The target was the tRNA threonylcarbamoyladenosine biosynthesis protein TsaE from Selenomonadaceae.

Target sequence: MFKFKSDAPARTAELARRLAGVLRPGTVICLDGDLGAGKTLFVQNLAASLGVQGEVTSPTFNLMNLYEDGRLPLVHFDLYRLEQEYELDEIGFYDYAENPDGLVLIEWAEKFPECLPEDHIALEIQRTDVEDERVLVFRLAGSALQDVYKEMEKLCQF

Starting binder sequence: SEEKVEEAREIYESMVERARAFKEKVIRKHPNDAEPIIEKVKRFFKRLSKIAAMKMEMSDDPAQKAAFAAYIEKLGELRDELVEQIKEIMAAQ

In silico complex, binder last:
């Protein structure tokens, strides 16, 4: 586990842009945080740095967005509205997440912890008592993404 | 009902197509070791079988339940077949 402290939205955005540079095909990121924690800002800057054009939004209602115009294919899931495990299969979750061709980003992943890929990077954006301050907490699940995880840790030293 | 049995068949045929595509995708990455590939394929089948079992339990049609039960068994057979194909490919290297 390692942490990154951000004192402003601009610093969170810069981190997201830098992290895009160390992602490789097969990277899975489980992104968590309360409403207003900065998840949308992070995702938008990550996607923009990958070269994704157009509007990037959380797919809360349609459950999945696919972006194929950046450096890596990006599959973006939002599991917030799902109630049952079988609904994951109805949206093709396992087909995309178990052997990804590019980047898979999963919001609200903790709703179905037993359904997640065994290898992923968990990222939680936490608020503090200071309004613009955030703590980004990184954890590694499994061993297959250890290289990406270590590169992320190096980037978090700025 | 005949409509419910046909619905189960369509679900099964989709699962077969998806499992074959998944296997081809994993093999295309040219593995250094067959064991991780076999484990990924087995995990995918475990998820498909779990979904089929959930749909079977949710059905109130006895013929549809029987169809799902038969298809769960066929998924196990297909899993074993695809695992053997992976082993044969790796042995040929």
């Amino acid at each position: 586990m390692f942490k990154f402290k951000s004192d402003a939205p601009a610093r969170t955005a810069e981190l997201a842009r830098r992290l895009a540079g160390v992602l490789r095909p097969g990277t899975v990121i489980c992104l968590d945080g309360d409403l207003g924690a900065g998840k949308t800002l992070f995702v938008q800057n990550l996607a923009a740095s990958l070269g994704v054009q157009g509007e990037v939004t959380s797919p809360t209602f349609n459950l999945m967005n696919l972006y194929e115009d950046g450096r890596l294919p990006l599959v973006h899931f939002d599991l917030y509205r799902l109630e049952q495990e079988y609904e994951l299969d109805e949206i093709g979750f396992y087909d995309y997440a178990e052997n990804p061709d590019g980047l898979v980003l999963i919001e609200w992943a903790e709703k179905f912890p037993e359904c997640l890929p065994e290898d992923h990077i968990a990222l939680e954006i936490q608020r503090t008592d200071v309004e613009d301050e955030r703590v980004l907490v990184f954890r590694l699940a499994g061993s297959a993404l250890q290289d990406v995880y270590k590169e992320m840790e190096k980037l978090c030293q700025f | 009902s005949e409509e419910k049995v046909e619905e189960a068949r369509e679900i099964y045929e989709s699962m077969v197509e998806r499992a074959r595509a998944f296997k081809e995708k994993v093999i295309r990455k040219h593995p250094n070791d067959a064991e991780p590939i076999i484990e990924k394929v087995k995990r995918f089948f475990k998820r498909l079988s779990k979904i089929a079992a959930m749909k079977m339990e949710m059905s109130d049609d006895p013929a549809q339940k029987a169809a799902f039960a038969a298809y769960i068994e066929k998924l196990g057979e297909l899993r074993d077949e695809l695992v053997e194909q992976i082993k044969e490919i790796m042995a040929a290297q």

All structures and effects on binding described here came from a structure prediction model, and none was measured in a laboratory.

The first variant, F22L/K29D/M54R, was less likely to bind, by the model, than the starting design, which remained the parent. In the parent, binder F22 lay against target E98 and N99, binder K29 hydrogen-bonded to the backbone of target P100, and binder M54 rested on target Y86. The variant could not be placed reliably. An aspartate near such an acidic surface may have been repelled, but the substitutions were not tested separately.

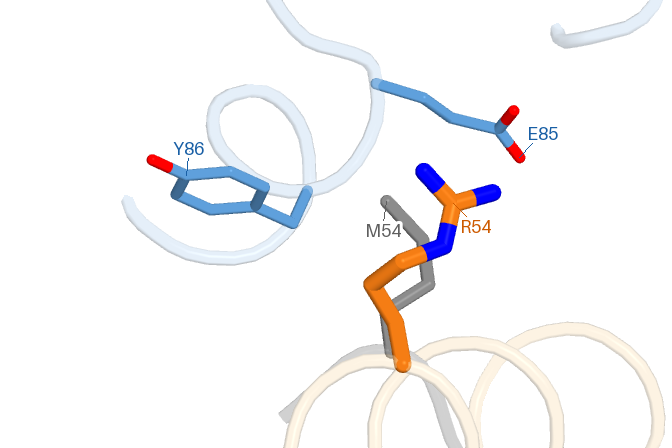
M54R near target E85 and Y86, with the variant overlaid on the parent's pose, the old side chain in gray, the new one in orange and target residues in blue. Dashes in these pictures mark polar contacts in a single prediction; the text counts only contacts that most of the models share.

R47F, in the binder's second helix, was predicted to weaken binding and was dropped. The arginine had packed against target Y94, E98 and C115, with a salt bridge to E98 and a hydrogen bond to the C115 backbone. No dependable complex emerged with phenylalanine, which cannot make those polar interactions and whose rigid ring may have fitted the space poorly.

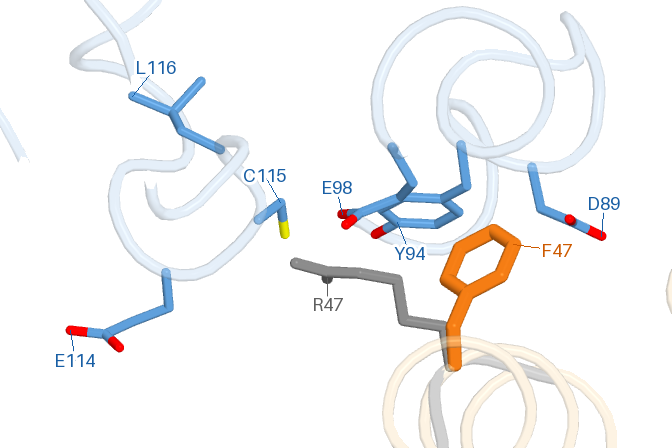
R47F overlaid on the parent's pose, with target Y94, E98, C115 and their neighbors.

M15I/K25Q/K40E was expected to be a weaker binder, so the parent stood. Binder M15 had only grazed target D89, whereas binder K25 had paired with target D101 and bonded to the N99 backbone, and binder K40 had bonded to the backbone of target E98. The variant's position was uncertain. Losing positive charge and adding a carboxylate opposite an acidic loop was a plausible cause.

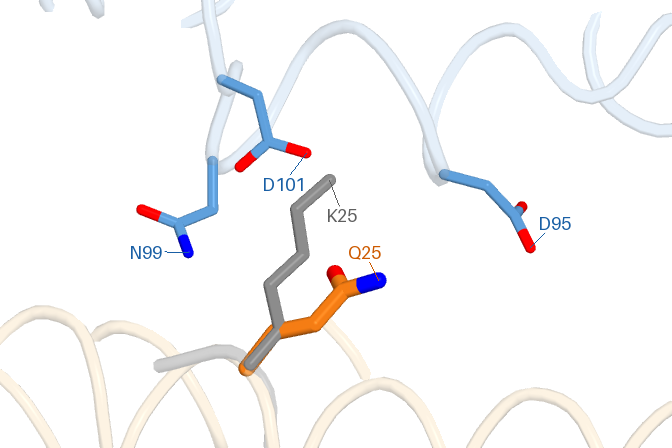
K25Q superimposed on the parent's pose, beside target D95, N99 and D101.

With F22Y, in the first helix, the design was less likely to bind, by the model, and the substitution was not kept. The phenylalanine had sat against target E98 and N99. Tyrosine adds only a hydroxyl, so there may have been little room at the tip of the ring, although the modelled complex was too uncertain to confirm this.

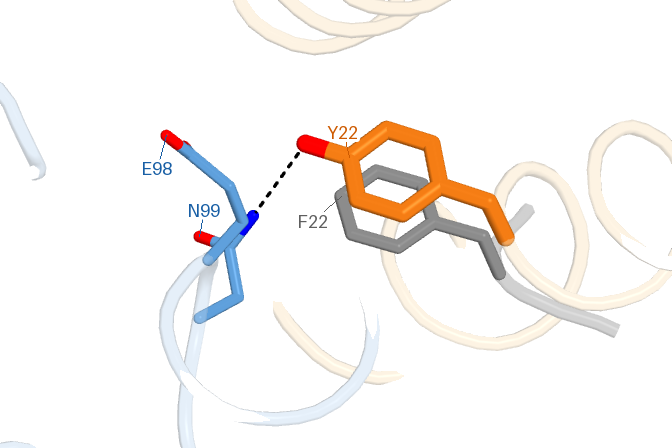
F22Y next to target E98 and N99.

I51Y, in the second helix, left predicted binding about the same. Tyrosine kept the isoleucine's contacts with target Y86 and D89 and added packing and a hydrogen bond to target E90. Binder K25 also engaged target D95, E98 and N99 more fully. These gains may have been offset, since binder R18 lost its salt bridge to target D89, and binder F22 and F44 came away from target N99 and Y94, respectively. The parent kept I51.

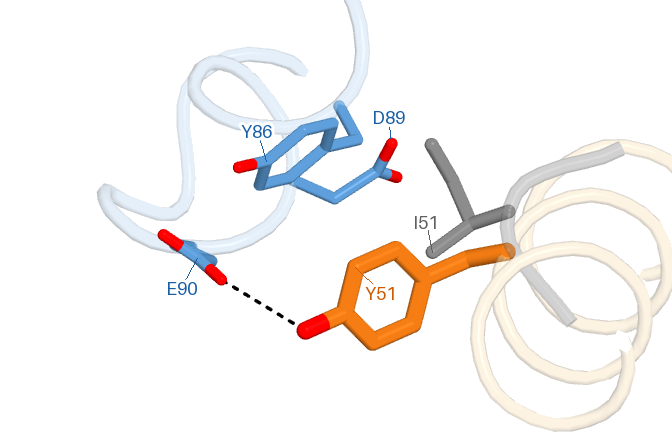
I51Y with target Y86, D89 and E90.

R43H, also in the second helix, was predicted to strengthen binding and became the parent. The arginine had formed salt bridges with target E98 and E118 and a hydrogen bond to the L116 backbone, while histidine only brushed E98. These local changes did not explain the gain. Elsewhere, binder K25 acquired hydrogen bonds to the backbone of target D95 and E98, and binder K40 met target N99, while binder V26 and R47 lost packing on target N99 and E98, respectively. The binder may have settled differently against the loop.

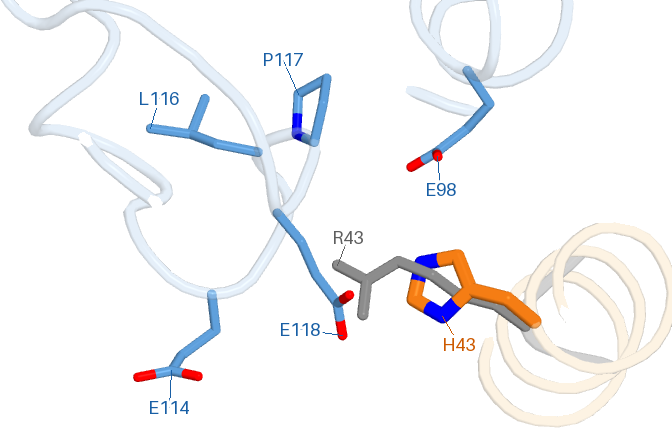
R43H among target E98, E114, L116, P117 and E118.

The K25R variant was expected to be a far weaker binder and was set aside. In the parent, this first-helix lysine donated hydrogen bonds to the backbone of target D95, E98 and N99. Arginine preserved the charge, yet the model found no convincing placement for the variant. The site probably depended on a compact ammonium group fitting among backbone carbonyls, an arrangement that a broad, flat guanidinium would struggle to copy.

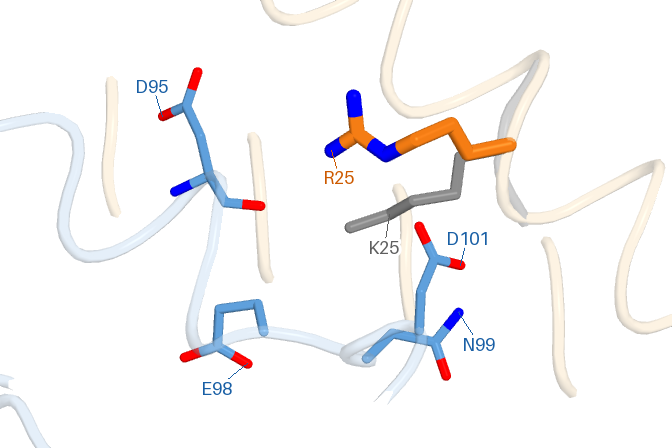
K25R laid over the parent's pose, with target D95, E98, N99 and D101.

F22Q/K29L made the design far more likely to bind, by the model, and both substitutions were carried forward. Where binder F22 had simply leaned on target E98, glutamine hydrogen-bonded to its backbone. Binder K29 had bonded to the backbone of target N99 and P100, and leucine instead packed against target N99 and D101. Binder V26 also regained contact with target N99. A slim polar side chain seemed well suited to the loop's exposed backbone, but its share of the gain could not be separated from the leucine's.

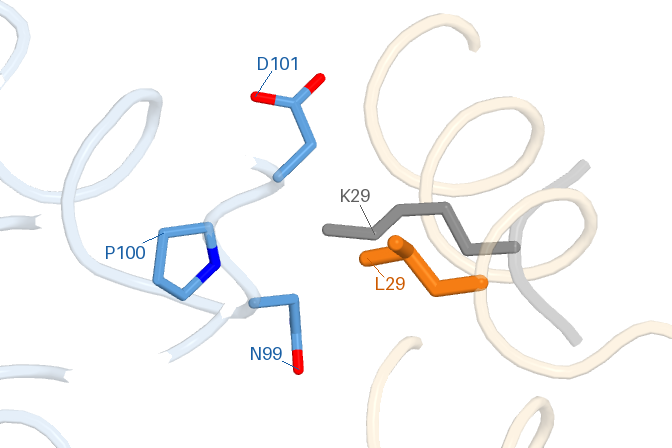
K29L beside target N99, P100 and D101.

Q22F/M54Y was predicted to weaken binding greatly, and the parent was retained. The variant gave up the hydrogen bond from binder Q22 to the backbone of target E98, and put a bulky ring where binder M54 had lain against target E85 and Y86. No trustworthy binding mode was found. The result agreed with a preference for glutamine at position 22, though the tyrosine could also have contributed.

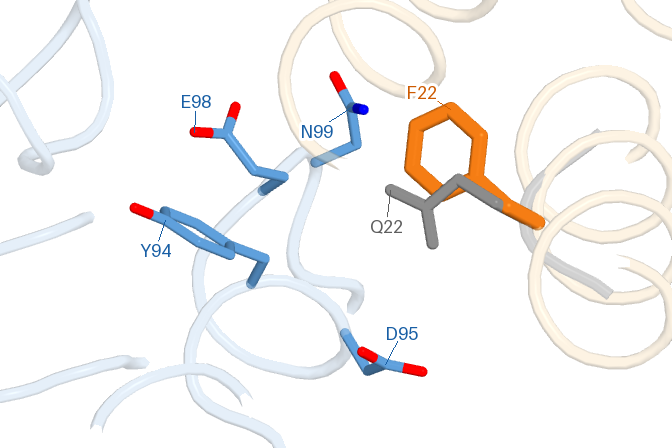
Q22F overlaid on the parent's pose, near target Y94, D95, E98 and N99.

R28K/I51V was expected to be a weaker binder and was not adopted. Binder R28, in the first helix, had formed a salt bridge with target D101, whereas lysine made no lasting contact. Binder I51 had touched target Y86, D89 and Y94, and the shorter valine reached only D89. Both substitutions were chemically conservative, but each shortened a side chain, and the lost reach may have accounted for the decline.

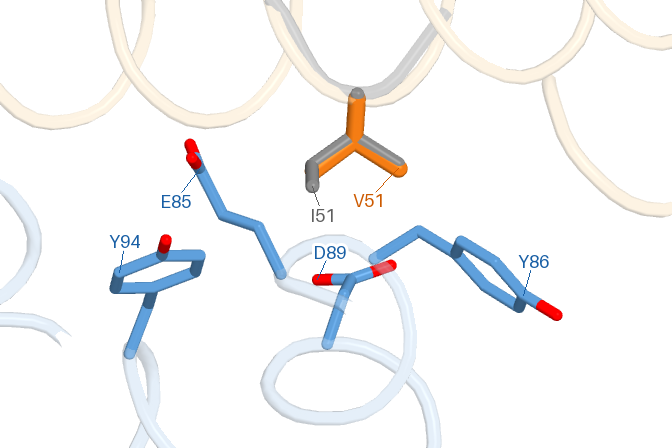
I51V with target E85, Y86, D89 and Y94.

By the model, R18H/K40L/H43R was far less likely to bind, which left the parent in place. Binder R18, in the first helix, had made salt bridges with target D89 and D95, binder K40 had rested on target N99, and binder H43 had scarcely reached target E98. The variant's own contacts could not be assigned reliably. Histidine is shorter than arginine and mostly neutral, so losing the R18 salt bridges was a reasonable suspect, though it was not isolated.

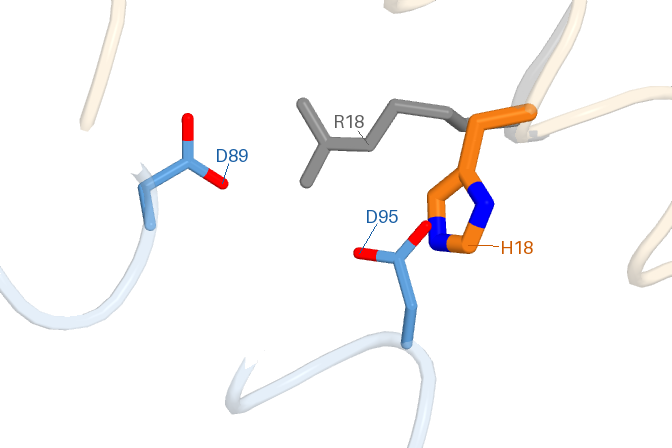
R18H superimposed on the parent's pose, opposite target D89 and D95.

R18Y/Q22R/V26Y, all in the first helix, was predicted to weaken binding sharply and was discarded. It replaced the binder arginine paired with target D89 and D95, the glutamine bonded to the backbone of target E98, and the valine lying against target N99. The model could not dock this variant with confidence. Lost salt bridges and crowding against the loop were both possible causes.

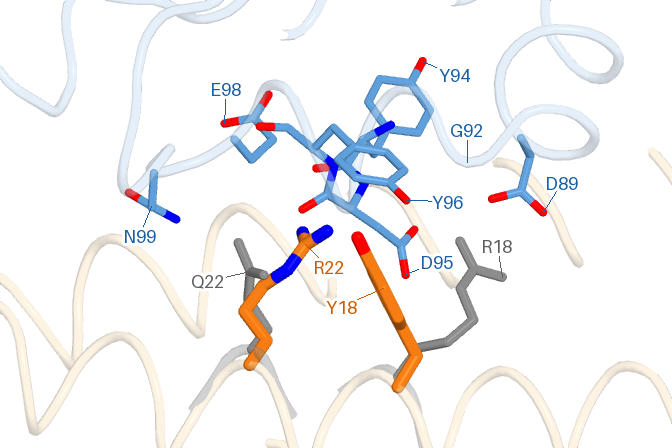
R18Y and Q22R laid over the parent's pose, with target residues including D89, D95, E98 and N99.

S14N/H43R/R47I was expected to be a stronger binder and became the new parent. Binder position 14 had no stable target contact before or after. Binder R47 had packed on target Y94 and C115, paired with E98 and bonded to the backbone of E114, C115 and L116, whereas isoleucine simply packed against target Y94 and E98. The restored binder R43 formed salt bridges with target E98 and E118 and bonded to the L116 backbone.

Binder K40 also gained a salt bridge to target D119 and binder Q22 gained packing on target E98, while binder K25 and F44 lost packing on target N99 and D95, respectively. R43 appeared to inherit the polar role of R47. This patch may have preferred a single arginine, which would fit the earlier benefit of R43H, but no variant isolated these substitutions.

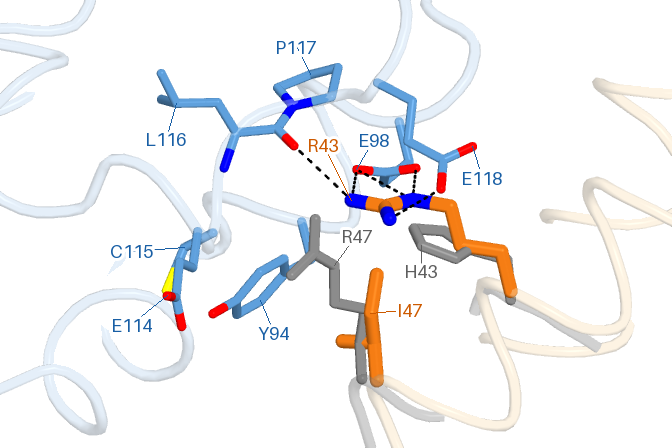
R47I and H43R with target residues including Y94, E98, C115, L116 and E118.

L29K/I51V was about as likely to bind as the parent, by the model, and was not taken further. Lysine at binder position 29 kept the leucine's contact with target N99 and added a hydrogen bond to the P100 backbone. The valine held on to target D89 but lost Y94. Binder K25 regained packing on target N99, while binder Q22 lost its packing on target E98 and binder K40 its salt bridge to target D119. The gains and losses may have cancelled.

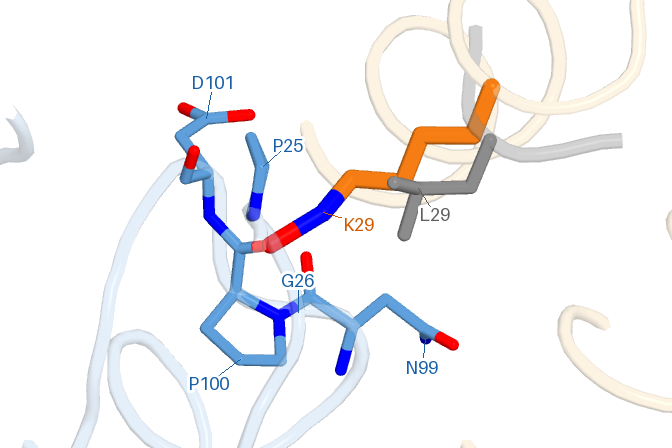
L29K near target P25, G26, N99, P100 and D101.

R28K alone had no appreciable effect on predicted binding, and the parent kept its arginine. The salt bridge to target D101 disappeared again, and the lysine found no steady partner, so that interaction seemed dispensable here. The earlier decline with R28K/I51V might have reflected the valine, the combination or the different parent.

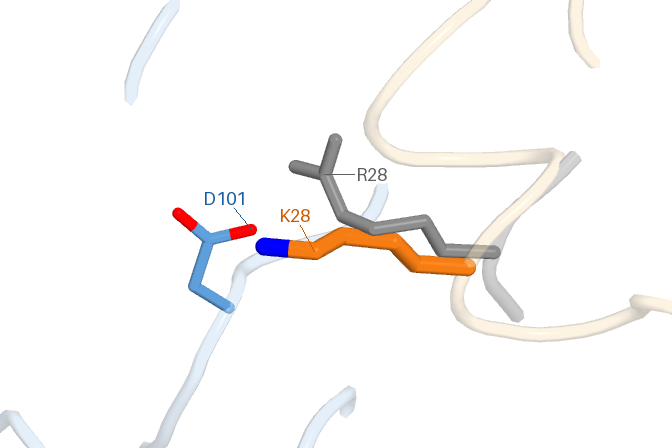
R28K opposite target D101.

I51N was predicted neither to strengthen nor to weaken binding, and the parent was unchanged. Asparagine kept the isoleucine's contact with target D89 but did not reach Y94. Binder K25 and F44 gained packing on target N99 and D95, respectively, and binder K55 paired with target E90. In exchange, binder Q22 stopped packing on target E98 and binder K40 lost its salt bridge to target D119. Small adjustments across the interface seemed to absorb the change.

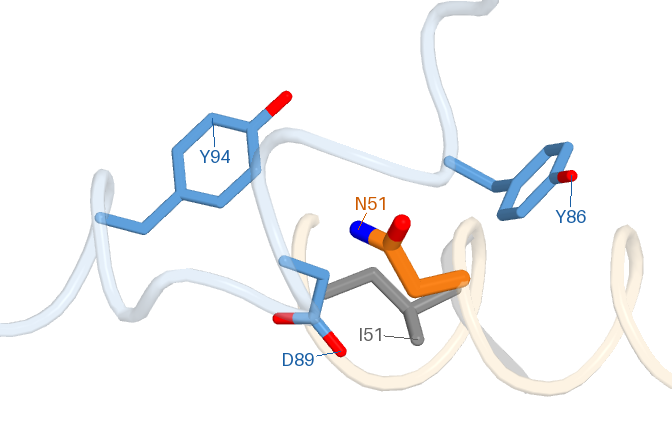
I51N with target Y86, D89 and Y94.

The best design overall carried S14N/F22Q/K29L/R47I relative to the start, with position 43 returned to arginine. It was expected to be a far stronger binder than the starting design, and its interface was predicted with confidence.

Final binder sequence: SEEKVEEAREIYENMVERARAQKEKVIRLHPNDAEPIIEKVKRFFKILSKIAAMKMEMSDDPAQKAAFAAYIEKLGELRDELVEQIKEIMAAQ

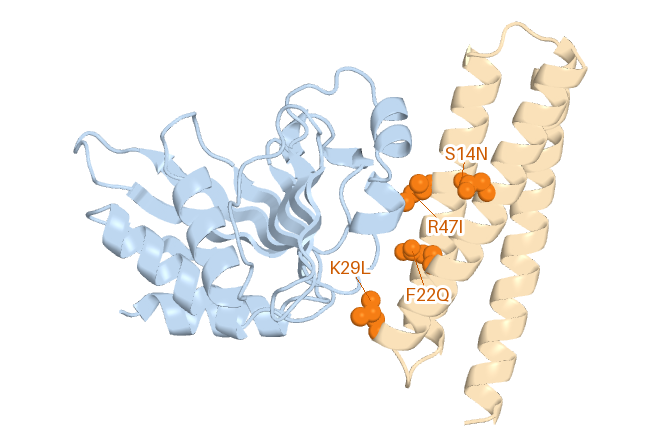
The whole final complex, with the target in pale blue, the binder in pale orange and side chains that differ from the start as orange spheres.

The predictions favored a binder that met this acidic surface with positive charges and offered hydrogen bonds to the target backbone at D95, E98 and N99. On the binder's first helix, that meant lysine specifically at 25, glutamine at 22 and arginine at 18 facing target D89 and D95, with binder V26 and L29 against target N99. On the second helix, the favored arrangement had binder R43 reaching target E98 and E118, binder F44 and I47 covering target Y94 and E98, binder K40 and K50 pairing with target D119 and E85, and binder M54 and M58 resting on target Y86. Binder positions 28, 29 and 51 were more tolerant, although shortening 28 and 51 together was disfavored.

The clearest things to avoid, by the model, were arginine at binder position 25, tyrosine at 22 and phenylalanine at 47. With less certainty, because the substitutions came in groups, the predictions also argued against replacing binder R18 or M54, enlarging V26, and putting acidic side chains at 29 or 40.